The target is the terminase small subunit of an unclassified Caudoviricetes virus, possibly just one domain of it.

Target sequence: MSMRGADRIKQERIRQVDEEGYDDQHDIGHQMQLIEAASVYMTLAVAQINGVSEREIKRAGHPKDAGAWPWGRNQYKPKDLIRNLERSGALIAAAIDAILLEQKKAEAIDELVALPDEAGVEAEDGN

Starting nanobody binder, numbered sequentially along the chain: DVQLQASGGGSVQAGGSLRLSCVASQNLSLFHQLGWYRQVPGSQRERVALIFGFLISYAGSVEGRFTISRDNAKNSIYLQMNNLKPEDSAVYYCRAGLLNSYWGQGTQVTVSS

Here is the predicted structure of the unmutated complex.
């Protein structure tokens, strides 16, 4: 049974965490880099839909040389259309997770600052 | 809705150079796939060069001899053609595409042996 697109993206996201260690703690604060890398794979996918072959892509210049790739050159792994879409989607999912974790940490800090130090605090007044 | 004006074609001896220019009527965003194509009568148009974001790609027959570039301030793309060969003779078209393709008028390139 063929996996659907959402499942394919989920599996690639799991692979990135399990095999490469890119969990939420690694990714926090790097959401721009995750989005930049996702956009590189999306660019390849759009080009491939419009008839650019995998061979042409692999022969083309490396996106790091154009300032588009945020990481080491060997982490860029262009593949066929579906694989490039899976990688792009998984990187976007990682960026969402990083942003959500930052929001949770900010909420926890705000909640800690608002907590009463002792019993007897009056009703909350909007903080 | 994008209008493209291509220019720079002409006649040249084998081994010579030409530079094609294509000016767009509107700003060309990073989402436009920009390219040069060529067509010999009786054949399909073939992609010669593509620029799309970071991606720059060439047909194998022109790699190392042709260079595509863009100038965002002038809404222009260029094709520098060096070491021209008789088989490069064709009508050259520029293209800007996203969902729809917009094409420039062709410019004739003729390379004499």
């Amino acid at each position: 049974m063929s996996m659907r697109g959402a499942d394919r993206i989920k599996q690639e996201r799991i692979r990135q965490v399990d095999e490469e260690g890119y969990d939420d703690q690694h990714d926090i604060g790097h959401q721009m880099q995750l989005i930049e890398a996702a956009s590189v794979y999306m660019t390849l996918a759009v080009a491939q839909i419009n008839g650019v072959s995998e061979r042409e892509i692999k022969r083309a210049g490396h996106p790091k040389d154009a300032g588009a790739w945020p990481w080491g050159r060997n982490q860029y792994k262009p593949k066929d259309l579906i694989r490039n879409l899976e990688r792009s989607g998984a990187l976007i999912a990682a960026a969402i997770d990083a942003i959500l974790l930052e929001q949770k940490k900010a909420e926890a800090i705000d909640e800690l600052v608002a907590l009463p130090d002792e019993a007897g605090v009056e009703a909350e007044d909007g903080n | 809705d994008v209008q493209l004006q291509a220019s720079g074609g002409g006649s040249v001896q084998a081994g010579g150079s030409l530079r094609l220019s294509c000016v767009a009527s509107q700003n060309l965003s990073l989402f436009h796939q920009l390219g040069w194509y060529r067509q010999v009568p009786g054949s399909q148009r073939e992609r010669v060069a593509l620029i799309f974001g970071f991606l720059i790609s060439y047909a194998g027959s022109v790699e190392g001899r042709f260079t595509i570039s863009r100038d965002n301030a002038k809404n222009s793309i260029y094709l520098q053609m060096n070491n021209l060969k008789p088989e490069d003779s064709a009508v050259y078209y520029c293209r800007a595409g996203l969902l729809n393709s917009y094409w420039g008028q062709g410019t004739q390139v003729t390379v004499s042996s």

Every structure and binding outcome here comes from computation rather than experiment.

## F54→N

What happens to predicted binding when the binder's F54, in CDR2, becomes asparagine? It goes down. The phenylalanine rests against the target's V40, T43, L44, P63 and A68, whereas the asparagine mutant cannot be placed reliably. A small polar amide is probably a poor match for this mostly nonpolar patch. The starting design remains the parent sequence.

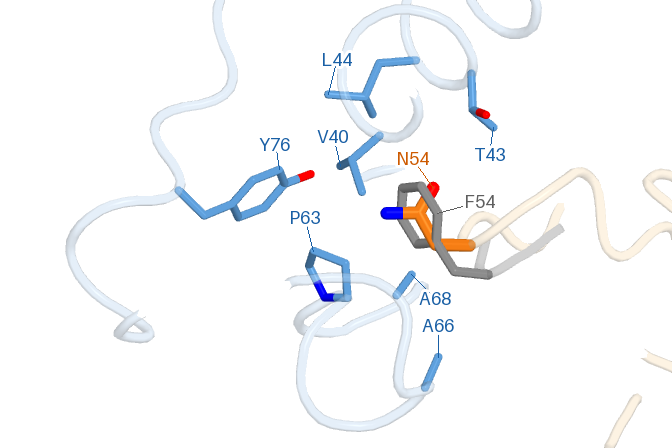
F54→N, with the old side chain gray, the new one orange and target residues, including V40, L44 and P63, blue. Dashes in these pictures mark polar contacts in a single prediction; some don't hold up in repeat predictions, and the text doesn't count them.

## F54→W

Is F54→W expected to improve binding, or is it a liability? It improves predicted binding. Tryptophan meets the same five target residues, and its larger ring system plausibly covers them more fully. Nearby, the binder's F52 trades the target's T43 for N50 and V52, binder S57 reaches target V52, and binder Q33 leaves N50. This mutant becomes the parent sequence.

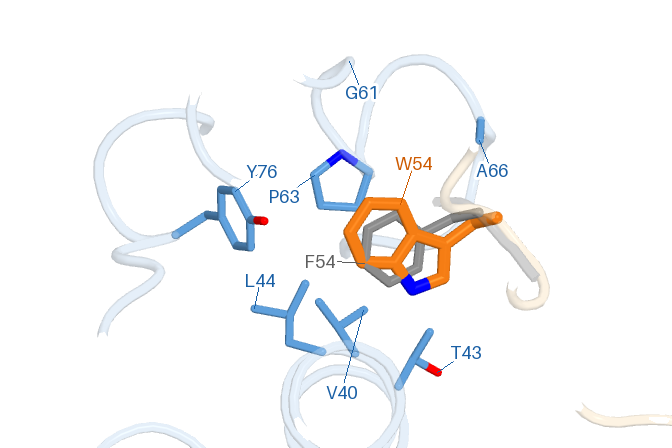
F54→W beside the target's V40, T43, L44 and P63.

## F52→W

Is the CDR2 mutant F52→W predicted to bind worse? Yes, far worse. The binder's F52 lies against the target's V46, A47, N50 and V52, and with tryptophan no dependable binding arrangement emerges. This spot may lack room for a second ring.

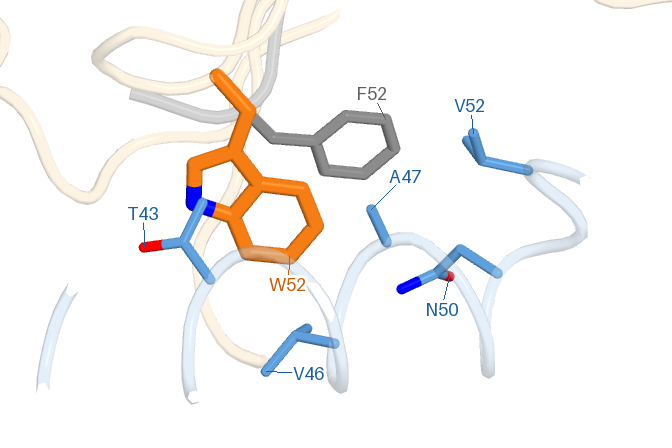
F52→W near the target's V46, A47, N50 and V52.

## W54→M

Say we put W54→M into the parent sequence: gain, loss or no real change? A large predicted loss. The mutant's placement is uncertain, so its contacts cannot be read. Methionine is nonpolar but slim and flexible, and probably cannot replace a broad ring across the target's V40, L44 and P63.

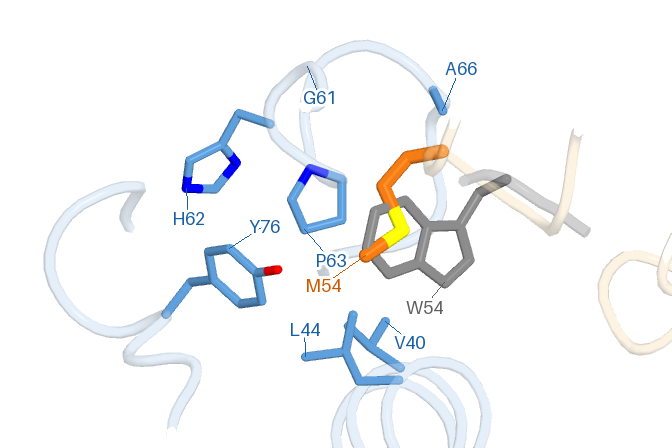
W54→M with the target's V40, L44 and P63.

## W54→L

What does W54→L do to predicted affinity? It lowers it sharply. Again, tryptophan's well-defined seat gives way to an unreliable model. Leucine is strongly hydrophobic, so greasiness alone seems insufficient here, and size or flatness likely matters too.

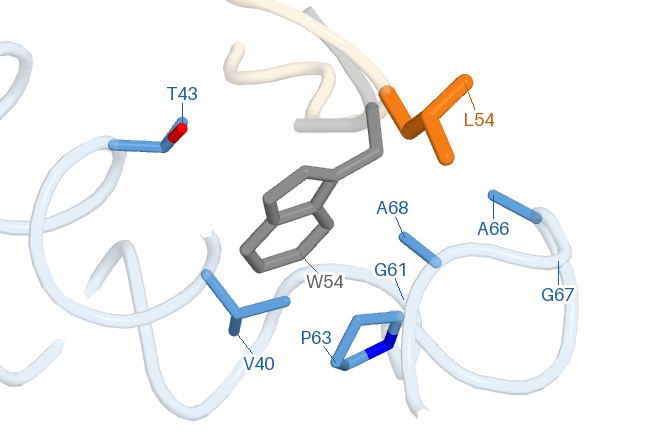
W54→L, laid onto the parent sequence's pose, near the target's V40, T43, P63 and A68.

## W54→T

Could W54→T strengthen binding? No, it is predicted to weaken it greatly, with no trustworthy fit to the target. Short and partly polar, threonine would presumably leave much of tryptophan's patch uncovered. Of the residues tried at 54, only the aromatics hold a convincing position.

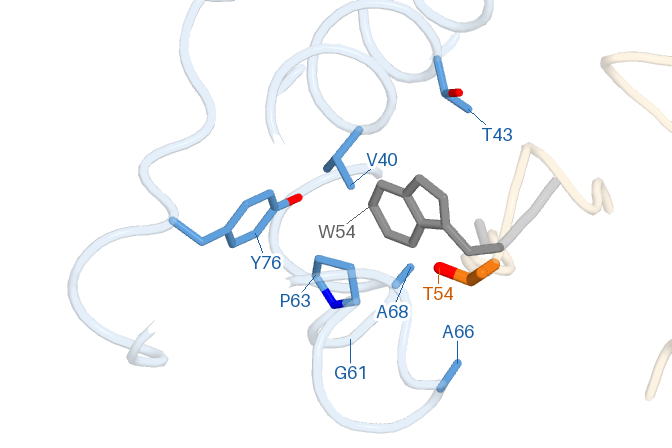
W54→T among the target's V40, T43, P63 and A68.

## F52→V

What happens to modelled binding with F52→V? It goes up. Valine keeps the target's V46 and A47, gives up N50 and V52, and adds T43. The binder's Q33 now hydrogen-bonds to N50, although the salt bridge from binder E63 to target R59 drops out. Taken with the tryptophan result, this suggests that a compact side chain sits more easily against this target helix. The mutation joins W54 in the parent sequence.

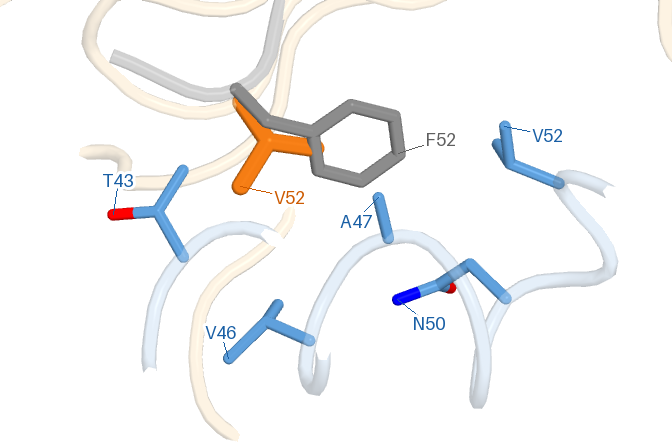
F52→V beside the target's T43, V46, A47, N50 and V52.

## G97→E

Does G97→E, in CDR3, help or hurt the prediction? It hurts. Glycine has no lasting contact with the target, while glutamate reaches the target's N50, so the contacts alone do not explain the decline. An unpaired charge or the loss of glycine's flexibility could be responsible.

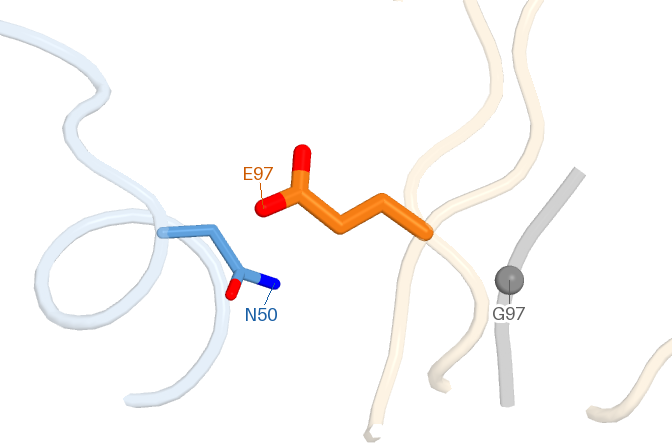
G97→E next to the target's N50.

## H32→F/Q33→L/L98→S

Is H32→F/Q33→L/L98→S expected to bind worse? No, better. In CDR1, the binder's H32 has no steady partner, but phenylalanine settles against the target's T43 and V46. L33 leans on the target's N50, giving up glutamine's hydrogen bond there and its contact with V46. Position 98, in CDR3, makes no consistent contact in either form. Extra nonpolar coverage of the helix is a plausible explanation, but no single mutation can be credited. All three enter the parent sequence.

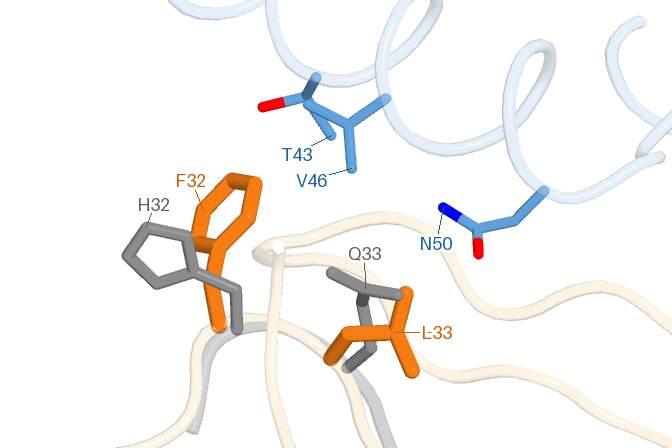
H32→F and Q33→L with the target's T43, V46 and N50.

## F32→P/L55→V/S57→T

Suppose we introduce F32→P/L55→V/S57→T: does predicted binding rise, fall or hold? It falls. Proline loses phenylalanine's contacts with the target's T43 and V46. In CDR2, L55 rests on the target's L44, but the shorter valine only skims it and its neighbours. T57 meets target V52 more firmly than serine does, while binder Y58 loses its backbone hydrogen bond to target R59. The losses seem to outweigh the gain, though their shares cannot be separated.

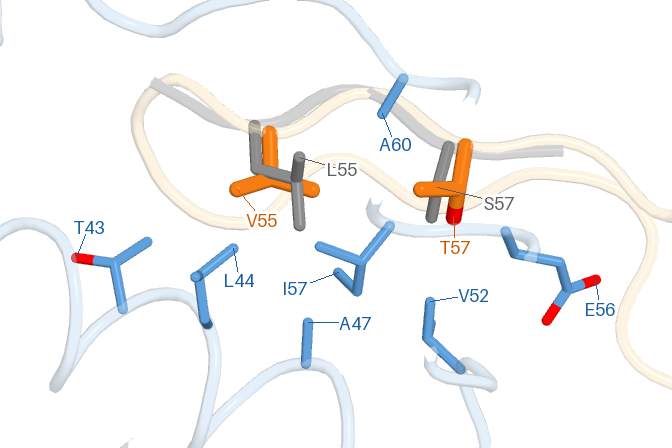
L55→V and S57→T near the target's L44, A47, V52 and I57.

## G53→N

What does G53→N, in CDR2, do to expected affinity? It leaves it about the same. Glycine has no regular partner, and asparagine adds a hydrogen bond to the target's T43, but the binder's F32 loses touch with that same threonine. The two effects may cancel, and the parent sequence keeps G53.

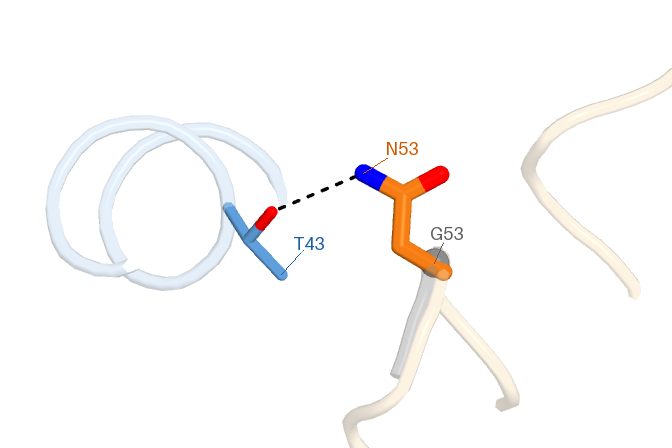
G53→N beside the target's T43.

## L50→F/V52→L/Y58→H

Could the CDR2 combination L50→F/V52→L/Y58→H boost binding? No, predicted binding drops steeply. The binder's F50 presses on the target's V52, which leucine only grazes. Binder L52 keeps the target's V46 and A47 but loses T43, and H58 preserves the backbone hydrogen bond to R59. These modest shifts hardly explain so large a drop. Crowding from two bulkier residues is possible, but neither is tested alone.

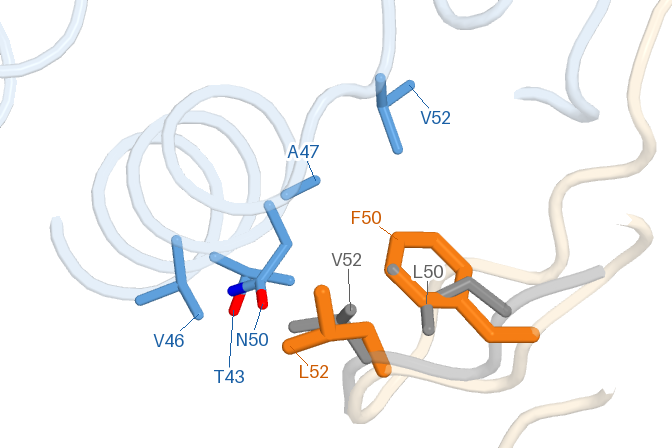
L50→F and V52→L with the target's T43, V46, A47 and V52.

## L55→E

How does predicted binding respond to L55→E? It goes down a long way. Leucine's firm contact with the target's L44 gives way to glancing ones with T43, L44, A47, I57 and A60. Binder S57 gains contact with target V52, but binder Y58 loses its hydrogen bond to R59. These largely nonpolar surroundings probably offer a carboxylate little in return for shedding water.

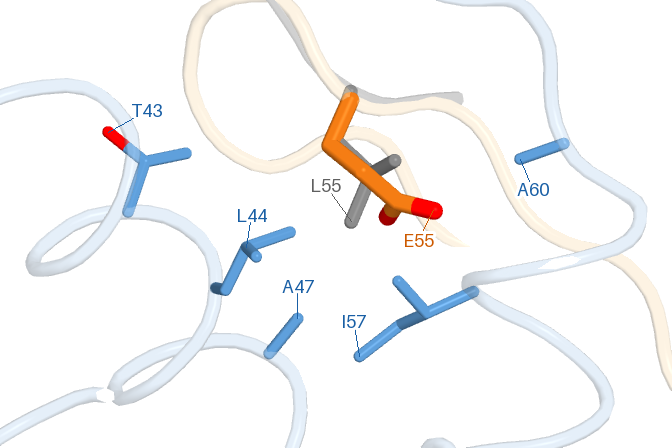
L55→E among the target's T43, L44, A47, I57 and A60.

## F32→S/L55→H/S57→Y

Is F32→S/L55→H/S57→Y an asset or a liability? It is predicted to be a serious liability. Serine gives up the target's T43 and V46, and H55 touches P63 instead of L44. Where S57 only brushes the target's V52, tyrosine spreads over A47, V52, I57 and A60. Meanwhile the binder's W54, though unchanged, loses V40, L44 and P63. Together the mutations appear to unseat the tryptophan, which the new contacts do not make up for.

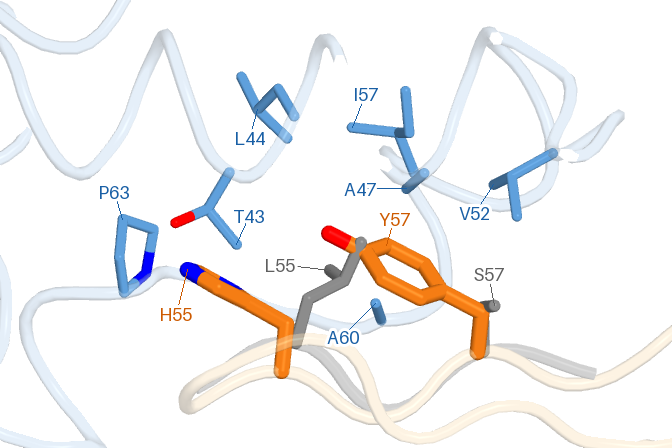
L55→H and S57→Y near the target's L44, A47, V52, I57, A60 and P63.

## Y58→I

Is the CDR2 mutant Y58→I expected to bind worse? No, about equally. The hydrogen bond to the target's R59 comes from the backbone, so isoleucine can make it too. Added contacts from binder S57 to target V52 and binder E63 to target R59 bring no clear benefit, and the parent sequence keeps Y58.

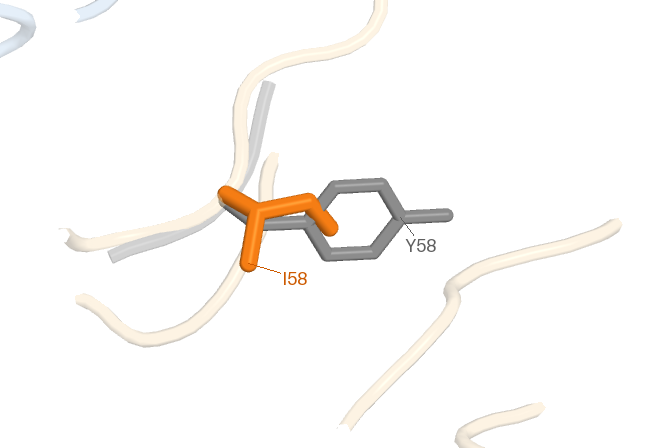
Y58→I, with no target residue close enough to be drawn.

## Y58→L

And if we try Y58→L: gain, loss or no real change? No real change in the prediction. The backbone bond to the target's R59 survives, and the same two extra contacts appear. The tyrosine ring seems to contribute little here, and the parent sequence stands.

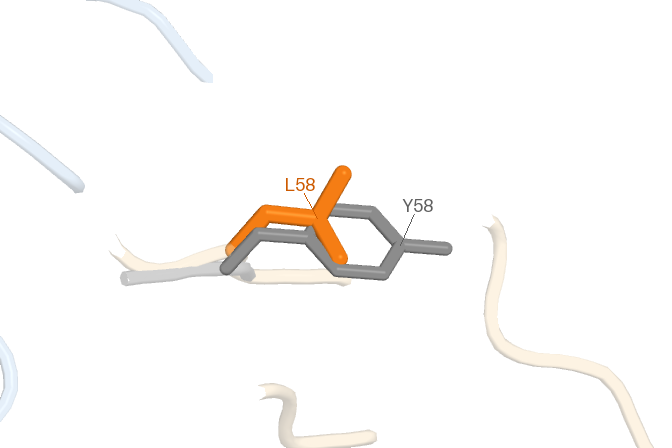
Y58→L, with no target residue near enough to be shown.

## What the target favors

The best design carries H32→F/Q33→L/F52→V/F54→W/L98→S. It is predicted to bind far better than the starting nanobody, with moderate confidence in the modelled interface.

Final sequence: DVQLQASGGGSVQAGGSLRLSCVASQNLSLFFLLGWYRQVPGSQRERVALIVGWLISYAGSVEGRFTISRDNAKNSIYLQMNNLKPEDSAVYYCRAGSLNSYWGQGTQVTVSS

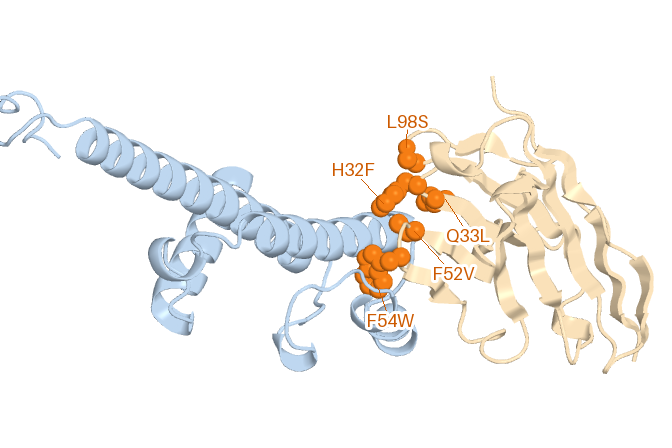
The final complex, with the target pale blue, the binder pale orange and side chains that differ from the start as orange spheres.

The predictions favor nonpolar side chains, sized to each spot, along the target helix from V40 to N50. Binder position 54 wants a large aromatic, preferably tryptophan, over the target's V40, T43, L44, P63 and A68. Position 52 does best with compact valine against T43, V46 and A47, and position 55 suits leucine against L44. The binder's F32 and L33 cover the target's T43, V46 and N50, though their support comes only from combined mutations.

Polar contacts complete the final model. The binder's framework R47 forms a salt bridge with the target's E56, hydrogen-bonds to the backbone of G51 and touches V52. Binder R95 hydrogen-bonds to target N50, and binder E63 again pairs with target R59. Neither those arginines nor E63 is tested by mutation. Binder position 58 reaches R59 through its backbone and tolerates isoleucine or leucine.

The predictions argue against smaller, nonaromatic residues at binder position 54, tryptophan at 52, and glutamate at 55 or 97. They also give no reason to chase new contacts that come at the cost of W54's hold on the target.